Mutating a minibinder against an HNH nuclease domain-containing protein

The target is an HNH nuclease domain-containing protein from Staphylococcaceae.

Target sequence: MTNTIKKYQLEEMVQAGVIKQFEESDRQIYYVSKYGNFYSQSKSNPEKIKQMKLSPCGQGYLRAHINNKMVKPHIVVAETFIRKRDRAKGEVINHLDGCRENCNIENLEVTTQSLNVKHSYESKKERRRLTFEKAERIRELYQVEGLSFNALARMMDCSATSVKQVIEGRTFNNKFKKS

Starting binder sequence: SKSLRERLDELKAAGGRASYKEMMAAYRAFMSEKRKVKSGNYSRELKDLARELAEVFEASAERLRREARSKKERLYYAEYLLWAVSFRHFARNN

The two are predicted to dock like this:
């Protein structure tokens, strides 16, 4: 049985603020919790409530398939319970413990930098040089956060041309090294 | 530094009256153990722990539904229910 929440329990969780509606289709109402759980409630049978499955994507982030759309759980949690990102400023959702599957609200922050970017100016000899680590971060931020080439270049302290080449698959695309 | 089994045993001994700190610590410990298993091939022990945790959290939520008098206690009730649902979901789908 997939139906583990009674309707009155869902209502009590909503009233308490630990869960919120974030999307609605013709047939379903969708909810997200402060802890990164996702639920659907049938409109035709409101007692039918189920927890949605989350799957890792290729970069360790979770994804969920909701209403025929790919949903990025950490973004939904953070923007539902904290605030919307300012994408023009390069804001992203960071995982404080570094575990990309941990979408607990206490582990998420809206920020303009990652830990890798915070230390970039301490390495002045390498300021404008890409690495495989930066290239993977560029792809991640482009795909997940939707940042522009120029924003990514600023964050990674490299040229916009280098960012474009990474995104287009021209550089750093197939030879992963051991760490 | 307590194992998840030790935490669970302490919660059971409390008979539905464990503190919010103890309940939250158990939830966090379970989530930490779950995250260590990247393959998705969870042990039988972890699945059994999830089922047992669900029962404990349901019992604590039931007590709070009867006894809660403050907004804070009603929040704890909602959180224990939510965590119990997550434990049940894990046990049934893995």

All structures and binding outcomes here are computed predictions, and none is measured in an experiment.

Trial 1. With the starting binder as the template, could L81K boost predicted affinity for the target?

Result: No, predicted binding falls sharply. L81, on binder helix 4, rests against target Q9, and with lysine there the binder has no reliable pose. A charged side chain probably suits this packing site poorly.

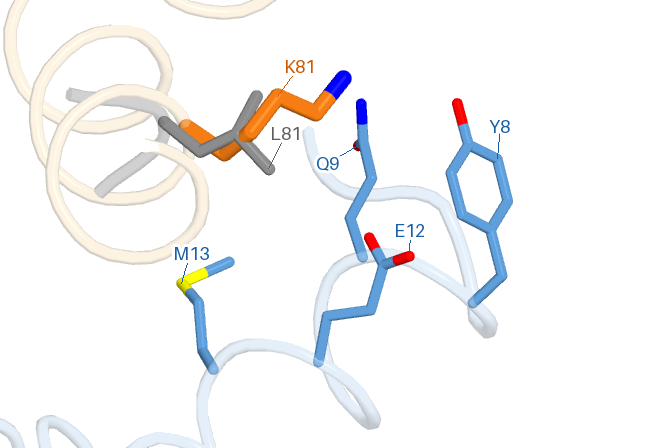
L81K laid onto the earlier design's pose, with the old side chain gray, the new one orange, and target Y8, Q9, E12 and M13 blue. Only one of the repeated predictions is pictured each time, with dashes for its possible hydrogen bonds; the text goes by what most predictions agree on, which may be fewer bonds.

Trial 2. Is the E79W variant expected to bind better or worse than the template?

Result: Far worse, by prediction. E79 on helix 4 lies against target V18 and Y35 and hydrogen bonds to that tyrosine. The tryptophan variant cannot be placed with confidence, perhaps because its double ring is too large for the space.

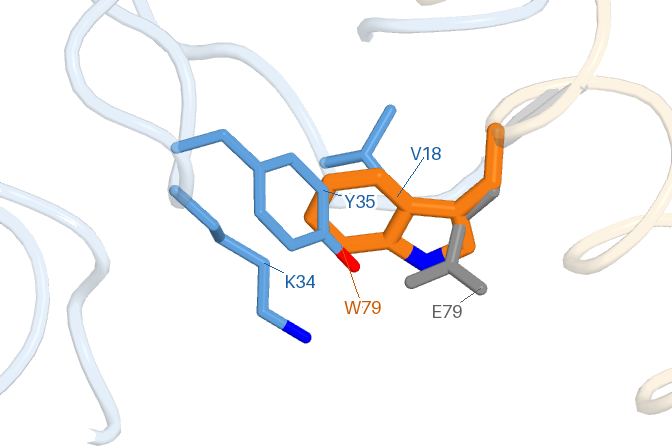
E79W laid onto the earlier design's pose, beside target V18, K34 and Y35.

Trial 3. Is predicted binding tighter or looser after H89N?

Result: Looser, as modelled. H89 on helix 4 packs against target Q51, whereas asparagine hydrogen bonds to it. Binder L82 also gains target N37 and loses V18. The ring's broad surface may be worth more here than the new hydrogen bond.

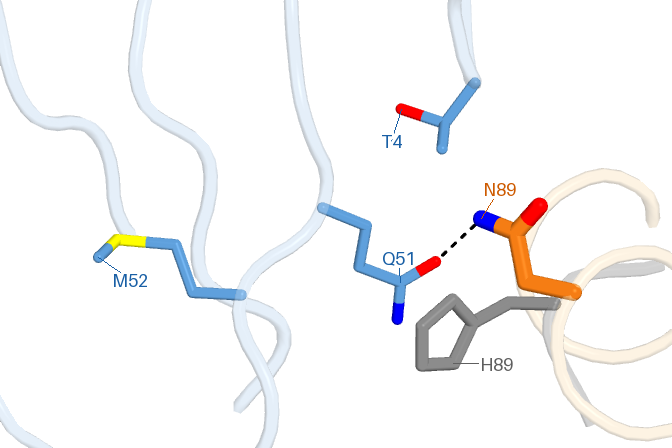
H89N with target T4, Q51 and M52.

Trial 4. Is predicted binding impaired by L82F?

Result: Yes, it is predicted to weaken. L82 on helix 4 nestles among target M13, V18, S33, Y35 and Y39. Phenylalanine keeps these and adds I19 and N37, but binder E79 loses target V18. The rigid ring may crowd the site even as it touches more of it.

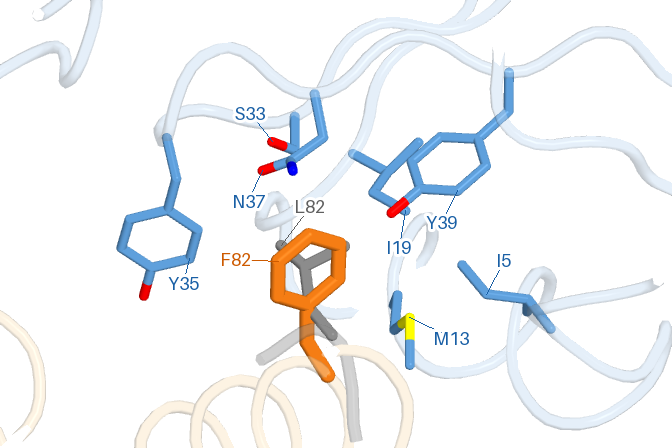
L82F among target I5, M13, I19, S33, Y35, N37 and Y39.

Trial 5. Could W83H strengthen predicted binding?

Result: Yes, predicted binding improves. Both rings at this helix 4 position lean on target Y35, and with histidine present, binder M24 reaches that tyrosine too. The smaller ring may let the binder settle more closely around it. W83H is carried forward in the template.

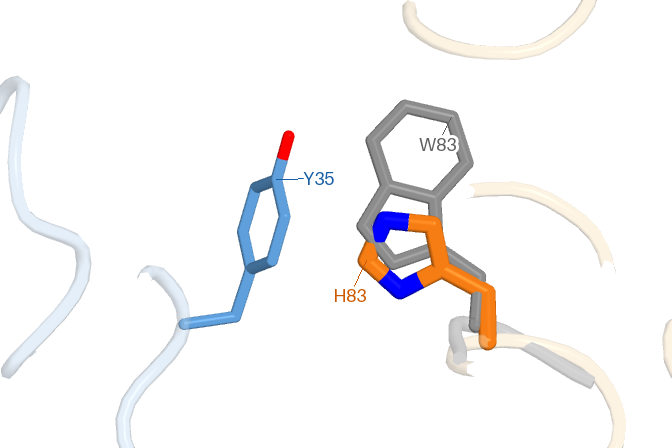
W83H beside target Y35, with the old binder laid onto the new pose.

Trial 6. Would the S39Y variant be expected to bind better or worse than the template?

Result: Neither; the prediction is about the same. Binder position 39 lies in a loop, where neither serine nor tyrosine keeps steady contact with the target. The template retains serine.

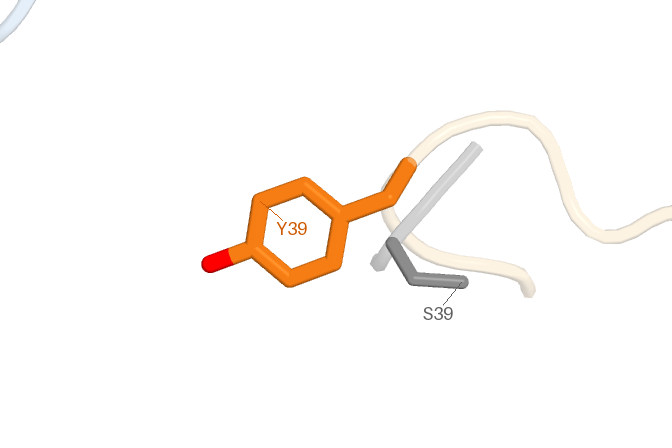
S39Y, with no target residue close enough to be drawn.

Trial 7. Tighter or looser predicted binding after S32F?

Result: Neither, really, in the prediction. S32 on helix 2 has no lasting partner on the target, and phenylalanine finds none either, so its hydrophobic surface apparently goes unused. The mutation is set aside.

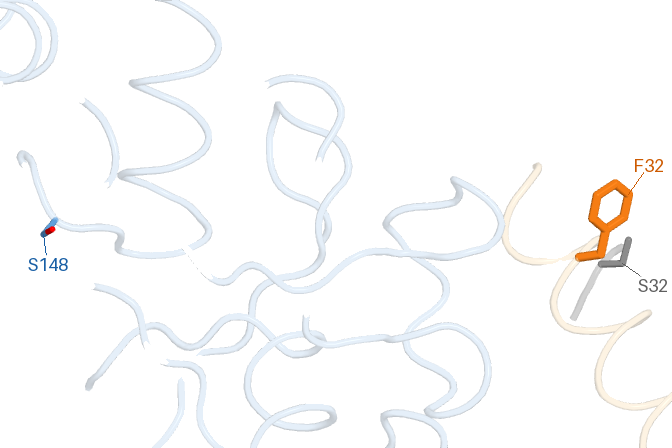
S32F with target S148.

Trial 8. Does R92Y impair modelled binding?

Result: No, modelled binding is preserved. R92 on helix 4 only grazes target T2 and N3, while tyrosine lies against N3. This contact seems too peripheral to matter, and the template keeps arginine.

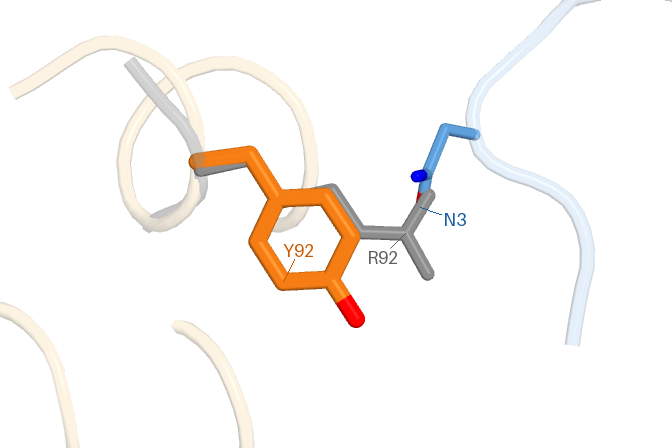
R92Y beside target N3, with the old binder laid onto the new pose.

Trial 9. Could R35Y raise the binder's predicted affinity?

Result: Yes, predicted affinity rises. In the template, R35 on helix 2 touches target N102. Tyrosine spreads across target loop residues C99, E101 and N102, although binder L82 loses contact with target Y35 and Y39. A flat ring plausibly covers this loop better than a flexible arginine does. R35Y joins W83H in the template.

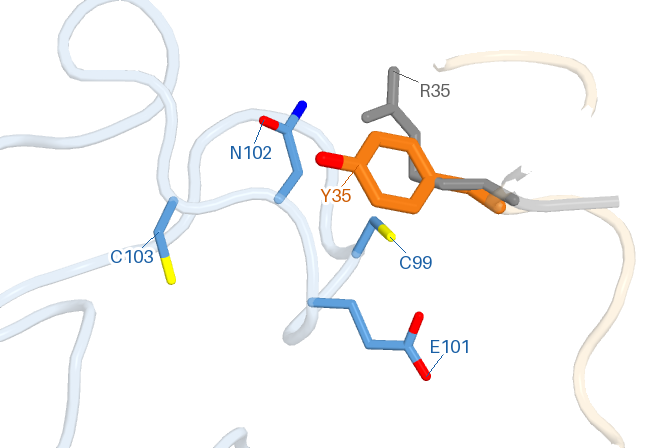
R35Y with target C99, E101, N102 and C103.

Trial 10. Is the E79L variant predicted to bind better or worse than the template?

Result: Neither; predicted binding is much the same. Leucine keeps the packing against target V18 and Y35 but gives up the hydrogen bond. Binder Y20 gains packing and a hydrogen bond at target E145, and binder L75 meets target V144. Lost are the salt bridge from binder R28 to target E106, the hydrogen bond from binder Y77 to target E12, and the contact of binder L82 with target S33.

These shifts may cancel. Taken with E79W, the trial suggests that size matters more than charge at position 79. Glutamate stays.

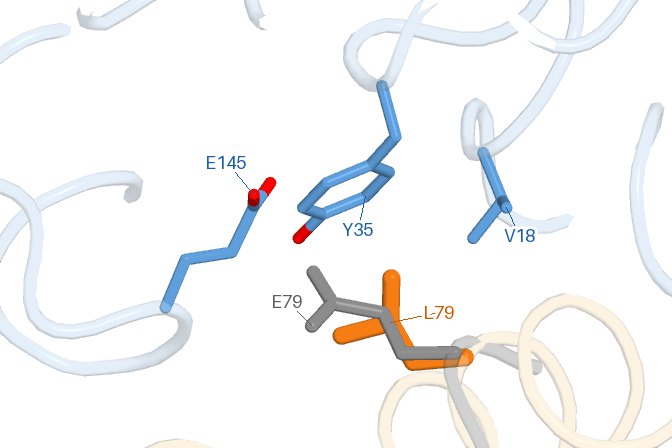
E79L with target V18, Y35 and E145.

Trial 11. Is computed binding tighter or looser after R88D?

Result: Neither; computed binding holds level. R88 on helix 4 makes no consistent target contact. Aspartate touches target M1, and binder L82 picks up target N37 and Y39, yet these additions bring no evident benefit. The template is unchanged.

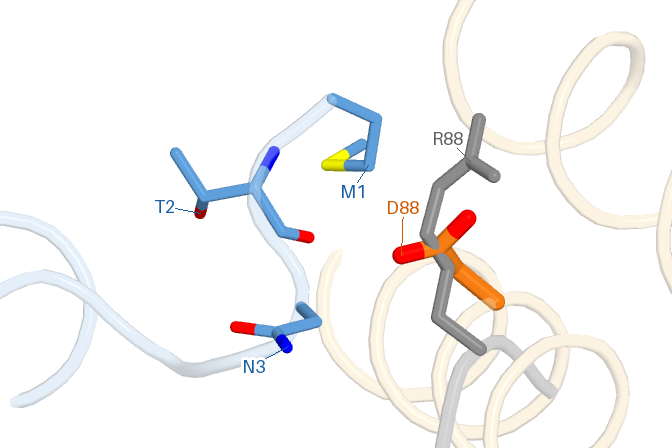
R88D with target M1, T2 and N3.

Trial 12. Is predicted binding impaired by R74Y?

Result: No, it is expected to hold steady. R74 on helix 4 just brushes target A16. Tyrosine lies along target helix residues E12, Q15 and A16 and hydrogen bonds to the E12 backbone, while binder L82 gains target V18, Y35 and N37. The richer contacts do not explain the level outcome, and the mutation is not kept.

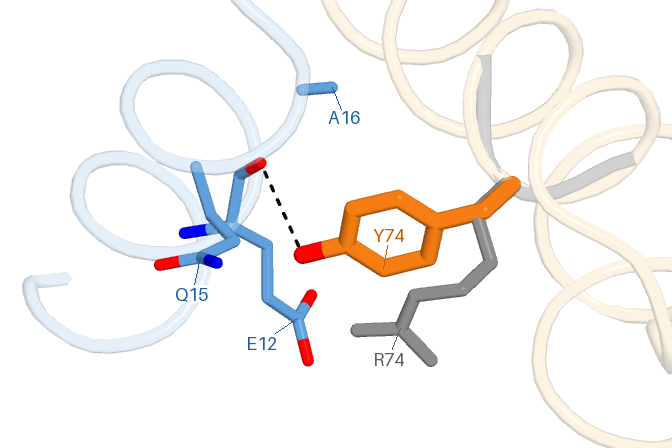
R74Y beside target E12, Q15 and A16, with the old binder laid onto the new pose.

Trial 13. Could L81Y boost modelled affinity?

Result: No, modelled affinity drops. Tyrosine packs against target Q9 as leucine does and adds a hydrogen bond to it, while binder L75 reaches target A16. These gains do not account for the drop. Since lysine also fares poorly, position 81 seems to prefer a nonpolar side chain of moderate size, and leucine remains.

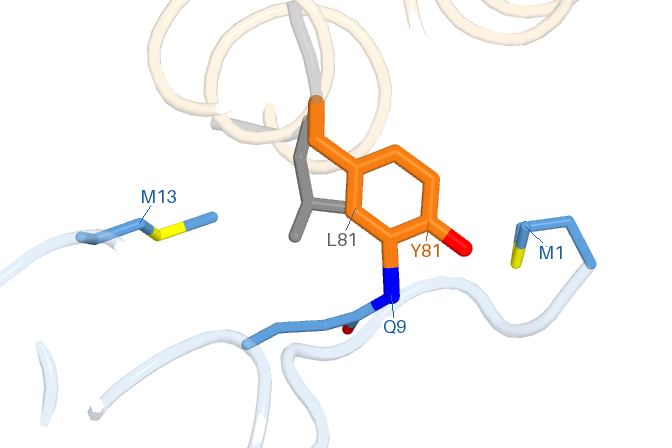
L81Y with target M1, Q9 and M13.

Trial 14. Would the L82W variant be predicted to bind better or worse than the template?

Result: Much worse, in the prediction. L82 touches target M13 and S33 in the current template, and tryptophan leaves the binder without a dependable pose. The penalty grows from phenylalanine to tryptophan, which points to a pocket with limited room. Leucine is retained.

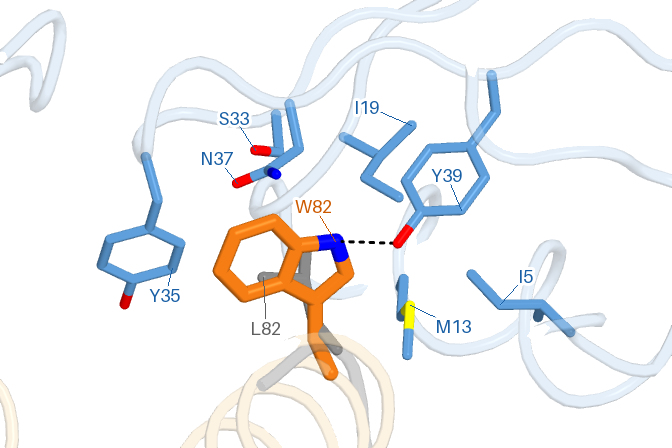
L82W among target I5, M13, I19, S33, Y35, N37 and Y39.

Trial 15. Tighter or looser predicted binding after V85D?

Result: Tighter, as modelled. V85 on helix 4 touches only target I5 in the template. Aspartate packs against target T4, I5 and Y39, hydrogen bonds to T4, Y39 and Q51, and also makes a backbone hydrogen bond with Q51. Binder L82 gains target Y35, N37 and Y39. A carboxylate can accept hydrogen bonds from hydroxyl and amide groups, which valine's side chain cannot do, and this probably explains the gain. V85D enters the template.

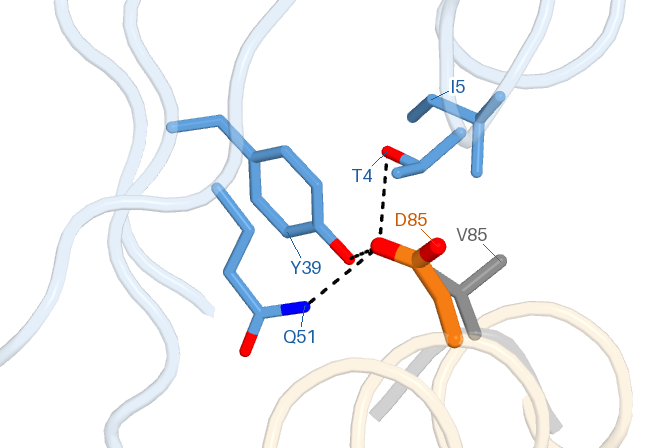
V85D with target T4, I5, Y39 and Q51.

The best design overall combines R35Y, W83H and V85D. It is predicted to bind far better than the starting binder, and its interface is modelled with confidence.

Final binder sequence: SKSLRERLDELKAAGGRASYKEMMAAYRAFMSEKYKVKSGNYSRELKDLARELAEVFEASAERLRREARSKKERLYYAEYLLHADSFRHFARNN

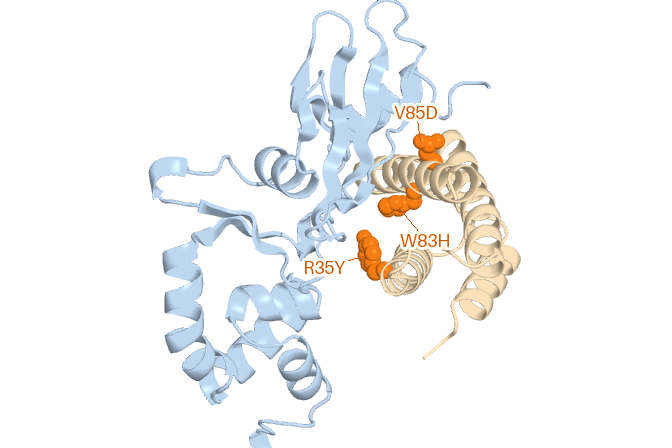
The whole final complex, with the target pale blue, the binder pale orange, and the R35Y, W83H and V85D side chains as orange spheres.

The predictions favor an interface carried mainly by binder helix 4, with side chains matched to the available room. They prefer leucine at 81, against target Q9 and M13, and at 82, among target M13, S33, Y35, N37 and Y39. Aspartate at 85 suits the hydrogen bond donors of target T4, Y39 and Q51, and histidine is preferred to asparagine at 89. Beside target Y35, they favor histidine over tryptophan at 83 and accept glutamate or leucine at 79. On helix 2, they favor tyrosine at binder position 35 to cover target C99, E101 and N102.

The predictions argue against tryptophan at 79, lysine or tyrosine at 81, and phenylalanine or tryptophan at 82. They show no clear reward for the aromatic rings tried at binder positions 32, 39, 74 and 92, or for aspartate at 88. Overall, they favor suitable size and chemistry at the main contact sites over simply touching more of the target.